User: The target is a DUF1653 domain-containing protein, and the binder is a nanobody.

Target: MPSTDEHTTGEDDDGVRVWLVERTYSDDELNLIILVYATEDGSRYHRRERALTSFTGPARETKAGLCVSPDAVGTVDDPATRDRYATEARRMAARHDPDDDV

Starting design: QLQLVESGGGLVQAGGSMRLSCAASRNIEQYDMGWHRQAPGKQRELVAKIYDHTYFEADSVKGRFTISRDNTKNTVYLQMNSLKVEDTAVYYCAAKDIVNNKQYWGQGTQVTVSS

Folding the sequences together gives this model.
């Protein structure tokens, strides 16, 4: 069955679609921004970090969505967290294309 | 359940080098990985942590220890150079699942630095 994925934005079609659900400030000495992305059902997550400040190289962008390897996701154990992530992931998917900066 | 197994410890002379390895039972990309140590009579202390693209080293080991990871092997390393007697401790691999707020520990590997 052929795929009709004309909107592939540089991500693998075999990947897991995740949407930004949480952006928090790390407490440790490195002053990192922690980005959590989740599937629309809130059951799986992908974590990234970003340096809070950078005066070297281009400014980093935060994408609304990513397509990541199944190996790069973890399971969300807590049902309340799954519900919160699902709510936010659906909001992001409804408002954005994955490559939108947010 | 994540399992962590440390290896590479042993006896080394002061000024020497040693590399510790931590093998994880599953993919480690979603965990904040780190090394801690506990010297006799002291509390366990953070030595180094590694994030996706950056790392932290405690002041007591800065410039001497380097943490790295190989996600294809589910393994984290601690390269220890210019070892001092004060580095003698049991070294523990740690992984934190920040989303589920769970911390996992290995059983530890002994590092003994002789003068």
């Amino acid at each position: 069955m052929p795929s009709t994925d004309e909107h592939t934005t540089g991500e693998d079609d075999d990947g897991v679609r995740v949407w930004l659900v949480e952006r928090t400030y790390s407490d440790d000495e490195l002053n990192l921004i922690i980005l959590v992305y989740a599937t629309e059902d809130g059951s799986r997550y992908h974590r990234r970090e970003r340096a809070l400040t950078s005066f070297t190289g281009p400014a980093r962008e935060t994408k609304a969505g990513l397509c990541v390897s199944p190996d790069a996701v973890g399971t969300v154990d807590d049902p309340a967290t799954r519900d919160r992530y699902a709510t936010e992931a659906r909001r992001m998917a409804a408002r954005h294309d994955p490559d939108d900066d947010v | 359940q994540l399992q962590l197994v440390e290896s590479g410890g042993g006896l080394v002379q002061a000024g020497g080098s040693m590399r510790l390895s931590c093998a994880a039972s599953r993919n480690i990309e979603q965990y904040d990985m780190g090394w801690h140590r506990q010297a006799p009579g002291k509390q366990r202390e953070l030595v180094a942590k590694i994030y996706d693209h950056t790392y932290f080293e405690a002041d007591s080991v800065k410039g001497r220890f380097t943490i790295s990871r190989d996600n294809t092997k589910n393994t984290v390393y601690l390269q220890m150079n210019s070892l001092k007697v004060e580095d003698t401790a049991v070294y523990y691999c740690a992984a934190k699942d920040i989303v589920n707020n769970k911390q996992y520990w290995g059983q530890g590997t002994q590092v003994t630095v002789s003068s």

How does this design sit on the target?

Advisor: With each chain numbered sequentially, Q30 in the binder's CDR1 nestles among target Y45, H46, R47, A72 and V73, while binder D32 forms a salt bridge with target R47. CDR2 lies against target L30, L32 and E49. CDR3 meets target V36, Y45, R47 and Y85, plus the loop carrying T75 and D77. All structures and binding effects here come from computation rather than measurement.

User: What does the binder edit Y51F do?

Advisor: It ranks better and becomes the current lead. In CDR2, tyrosine touches target L30, L32 and E49, whereas phenylalanine rests on strand residues R47 and E49. Dropping the hydroxyl may let the ring settle against their aliphatic stems.

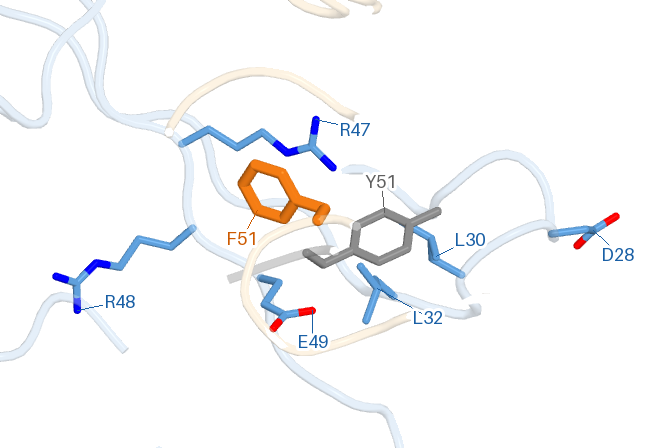
Y51F is shown with the old side chain gray, the new one orange, and target residues including L30, L32, R47 and E49 blue. The close-ups each come from a single predicted structure, whose polar contacts are dashed; the text goes by what most predictions agree on, which may be fewer bonds.

User: What about adding N27M/M33R?

Advisor: The predicted effect is positive, and both CDR1 edits carry forward. Position 27 only grazes target D71 before and after, and neither residue at 33 keeps a steady target contact, so the contacts leave the gain unexplained.

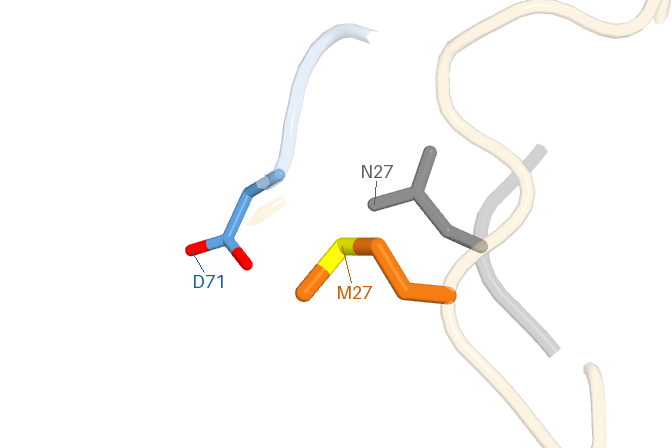
N27M is shown beside target D71.

User: How does V99W fare?

Advisor: It ranks far worse. In CDR3, valine fits against target V36, Y45 and Y85, but the tryptophan design cannot be placed reliably. This hydrophobic patch probably lacks room for so large a ring.

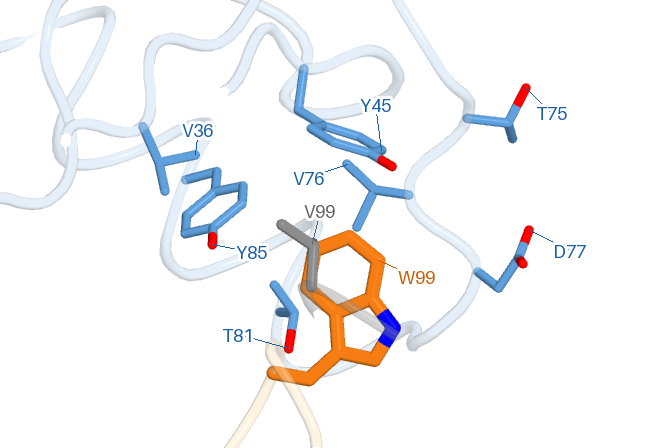
V99W is shown with target residues including V36, Y45 and Y85.

User: And F56M?

Advisor: It is predicted to be tolerated, with little change, so the current lead stays. Either side chain at this CDR2 position makes a hydrophobic contact with target L30.

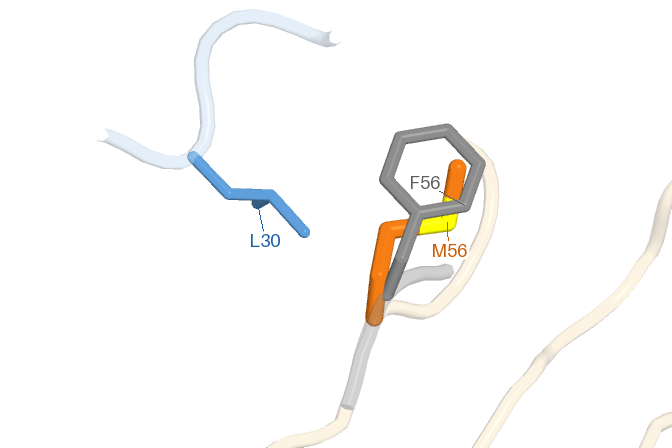
F56M appears next to target L30.

User: What happens with F51I?

Advisor: Predicted affinity falls sharply. Isoleucine keeps the contact with target E49 but loses R47, suggesting that a branched side chain covers this strand less well than a flat ring.

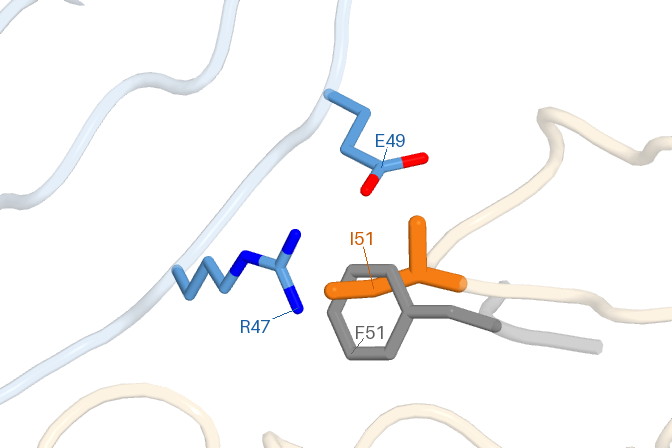
F51I is drawn with target R47 and E49.

User: What about the reversal M27N?

Advisor: It is computed to be favorable and gives the new current lead. Methionine merely brushes target D71, while the asparagine amide now hydrogen-bonds to that residue's backbone. This design differs from the Y51F design only by M33R, so the arginine appears useful too, perhaps indirectly.

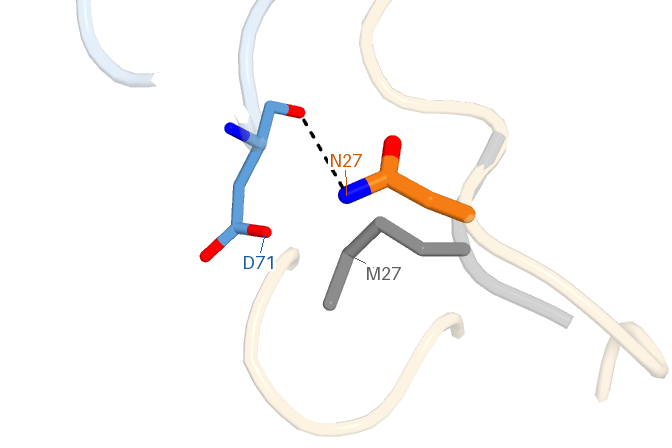
M27N appears alongside target D71.

User: How does T54Y compare?

Advisor: It ranks about the same and is not kept. Threonine in CDR2 touches target L32. Tyrosine also reaches E49, R50 and A51 and hydrogen-bonds to the E49 backbone, yet the broader contact brings no clear predicted gain.

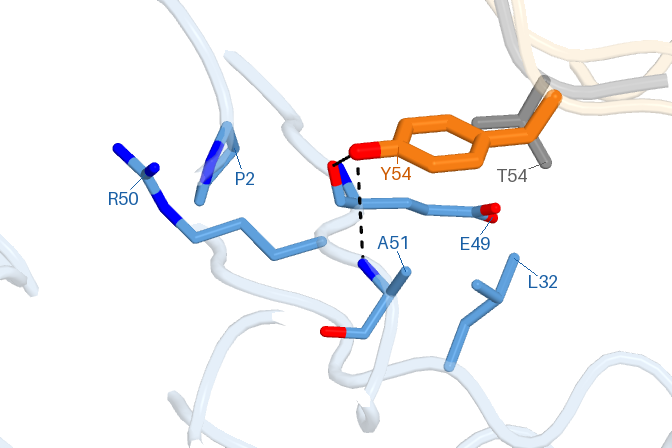
T54Y is shown with target residues including L32, E49, R50 and A51.

User: What does F51I do with binder N27 restored?

Advisor: It ranks worse than the current lead. Phenylalanine here lies along target R47, R48 and E49, while isoleucine sits against L30 and L32. Binder D52 gains contact with target E49, but binder N27 loses its hydrogen bond and Q30 its packing against target R47, so the disturbance seems to reach CDR1.

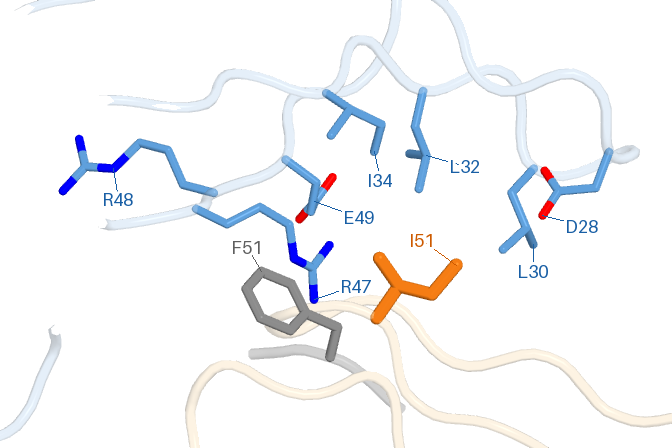
F51I is drawn among target residues including L30, L32, R47, R48 and E49.

User: And F51W/I98F?

Advisor: The pair is computed to be unfavorable. Tryptophan trades target R47 and R48 for L30 and L32, keeping E49. In CDR3, position 98 retains target I34 but loses R47, and binder Q30 also stops packing there. Reduced coverage of R47 may be the cost, despite a new backbone hydrogen bond from binder Y31, but neither edit can be blamed alone.

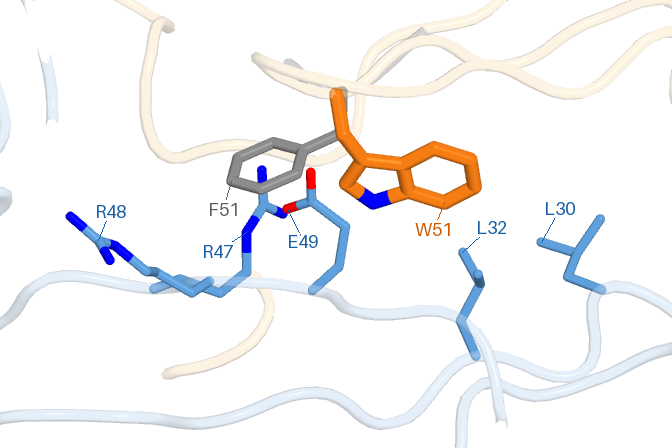
F51W appears with target L30, L32, R47, R48 and E49.

User: What is the effect of Q30N?

Advisor: It is predicted to be severely damaging. Asparagine preserves the hydrogen bonds to the backbone of target R47 and A72, but of glutamine's packing against Y45, H46, R47, A72 and V73, only Y45 remains. Glutamine's extra methylene apparently lets it fill the site while bonding.

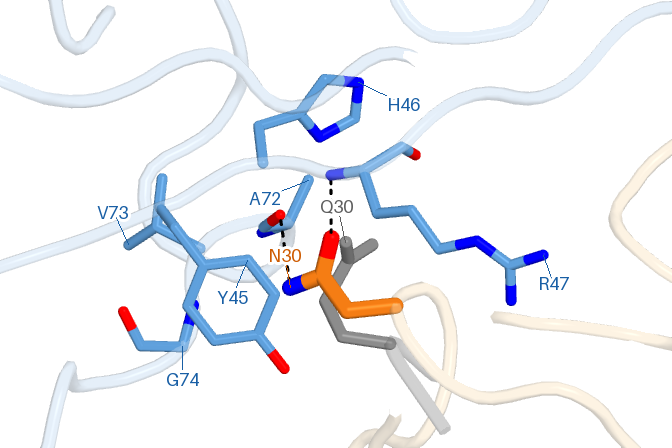
Q30N is shown amid target Y45, H46, R47, A72, V73 and G74.

User: How about F56V?

Advisor: Predicted affinity hardly moves, and the current lead stands. Phenylalanine now only skims target E29, while valine touches target L30. Binder position 56 seems to contribute little.

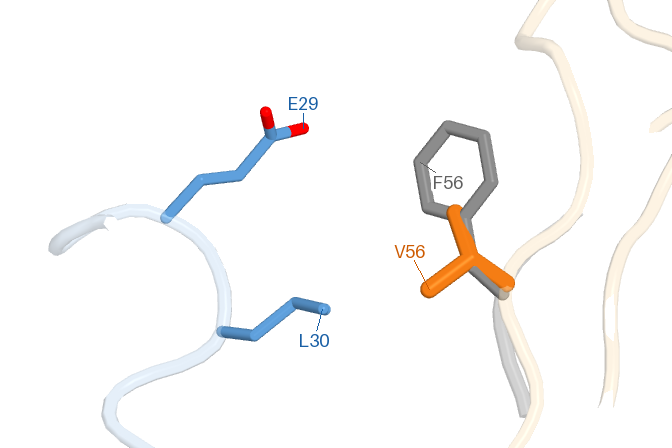
F56V is drawn near target E29 and L30.

User: What does D97H do?

Advisor: The predicted effect is strongly negative. This CDR3 aspartate hydrogen-bonds to target Y45, despite the like charge of target D77 nearby. With histidine, no dependable binding arrangement emerges, possibly because the bulkier ring cannot reproduce that bond.

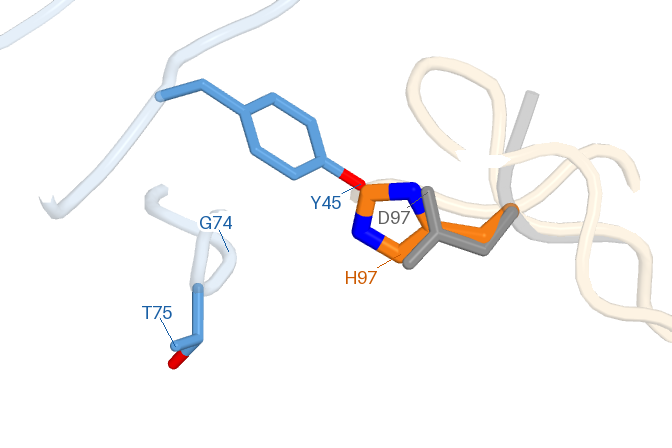
D97H is overlaid on the earlier design's pose, with target Y45, G74 and T75.

User: And E29D in the binder?

Advisor: It is computed to be neutral and is not carried forward. Glutamate in CDR1 leans on target A72, whereas the shorter aspartate scarcely reaches D71, suggesting that the original contact matters little.

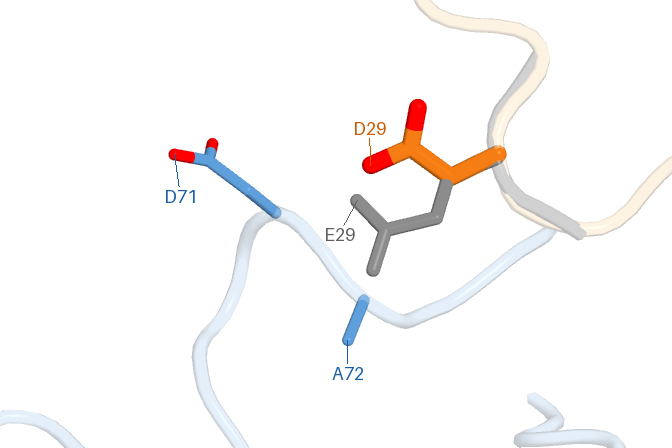
Binder E29D appears beside target D71 and A72.

User: How does T54R/N100T rank?

Advisor: It ranks much worse. Arginine keeps target L32 and adds L30 and a salt bridge to E49, but approaches the positive R47. In CDR3, N100 hydrogen-bonds to the backbone of target T75 and D77, while threonine makes no lasting contact. Binder K102 also loses its salt bridge to target D77, and binder V99 leaves target V36. A loosened CDR3 is a plausible cause, though the edits are not separated.

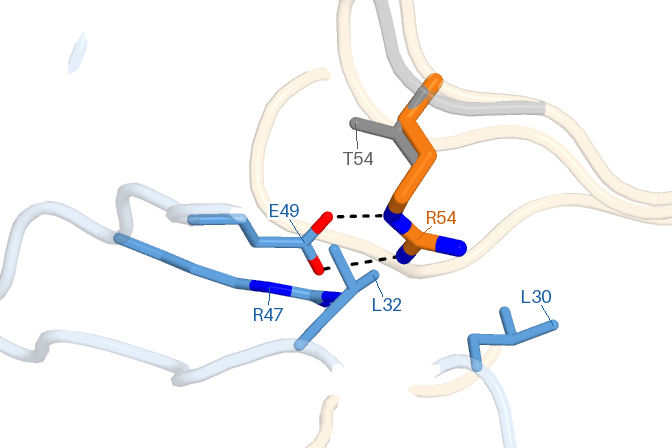
T54R is shown with target L30, L32, R47 and E49.

User: What about D32I/F56Y?

Advisor: Predicted affinity falls steeply. Isoleucine touches target L30 but cannot replace the salt bridge to R47, which also loses contact with binder I98. Tyrosine rests against target E29, and binder K49 gains a salt bridge to target D27. Since other edits at 56 are tolerated, D32I is the likelier cause, but it is not isolated.

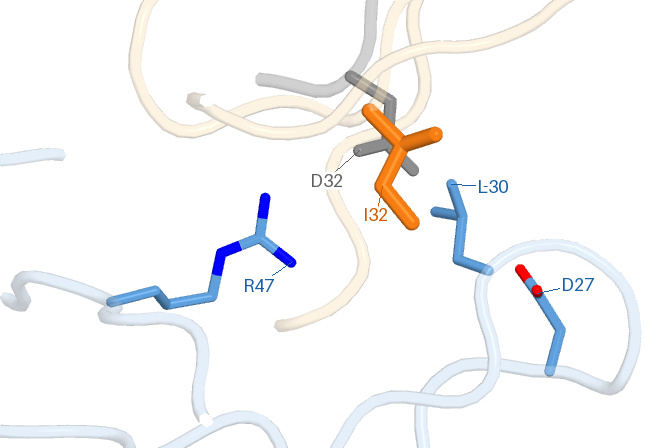
D32I is drawn with target D27, L30 and R47.

User: What happens with K49E?

Advisor: The design ranks worse. Lysine in CDR2 lightly contacts target D28 and E29, whereas glutamate holds no steady contact, and binder I98 loses target I34. The acidic target loop may repel the new negative charge.

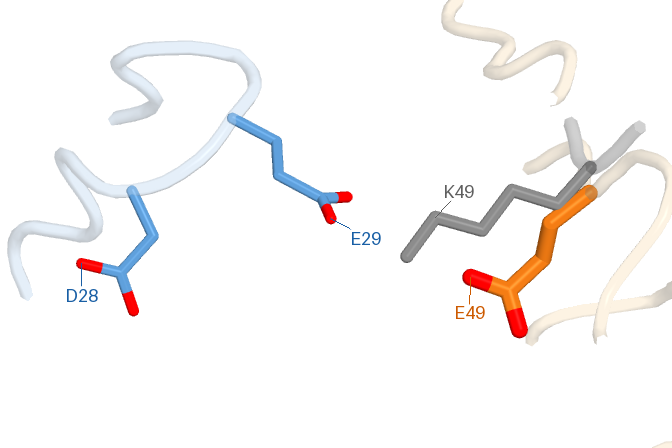
K49E appears near target D28 and E29.

User: Which design is best overall?

Advisor: The Y51F/M33R design, which ranks far better than the start and has a confidently predicted interface.

Its sequence: QLQLVESGGGLVQAGGSMRLSCAASRNIEQYDRGWHRQAPGKQRELVAKIFDHTYFEADSVKGRFTISRDNTKNTVYLQMNSLKVEDTAVYYCAAKDIVNNKQYWGQGTQVTVSS

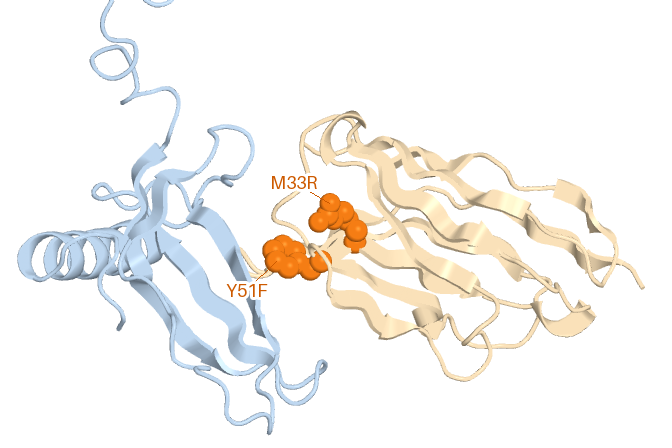
The whole complex shows the target in pale blue and the binder in pale orange, with the M33R and Y51F side chains as orange spheres.

User: What does this target want from a binder?

Advisor: The predictions favor close coverage of the target strand from Y45 to E49. On the binder, that means glutamine at 30 for packing and hydrogen bonds to the backbone, aspartate at 32 to pair with target R47, and phenylalanine at 51 and isoleucine at 98 to lie against that arginine.

They also favor a compact hydrophobic residue at binder 99, aspartate at 97 bonding to target Y45, and binder N100 and K102 holding the target loop around D77. Asparagine is preferred at binder 27, as is arginine at 33, although contacts do not explain the latter. Binder positions 29, 54 and 56 accept some variation.

The predictions argue against a bulky ring at binder 99, histidine at 97, a shorter amide at 30, isoleucine at 51 and negative charge at 49. New contacts elsewhere appear a poor trade for losing those with target R47 or D77.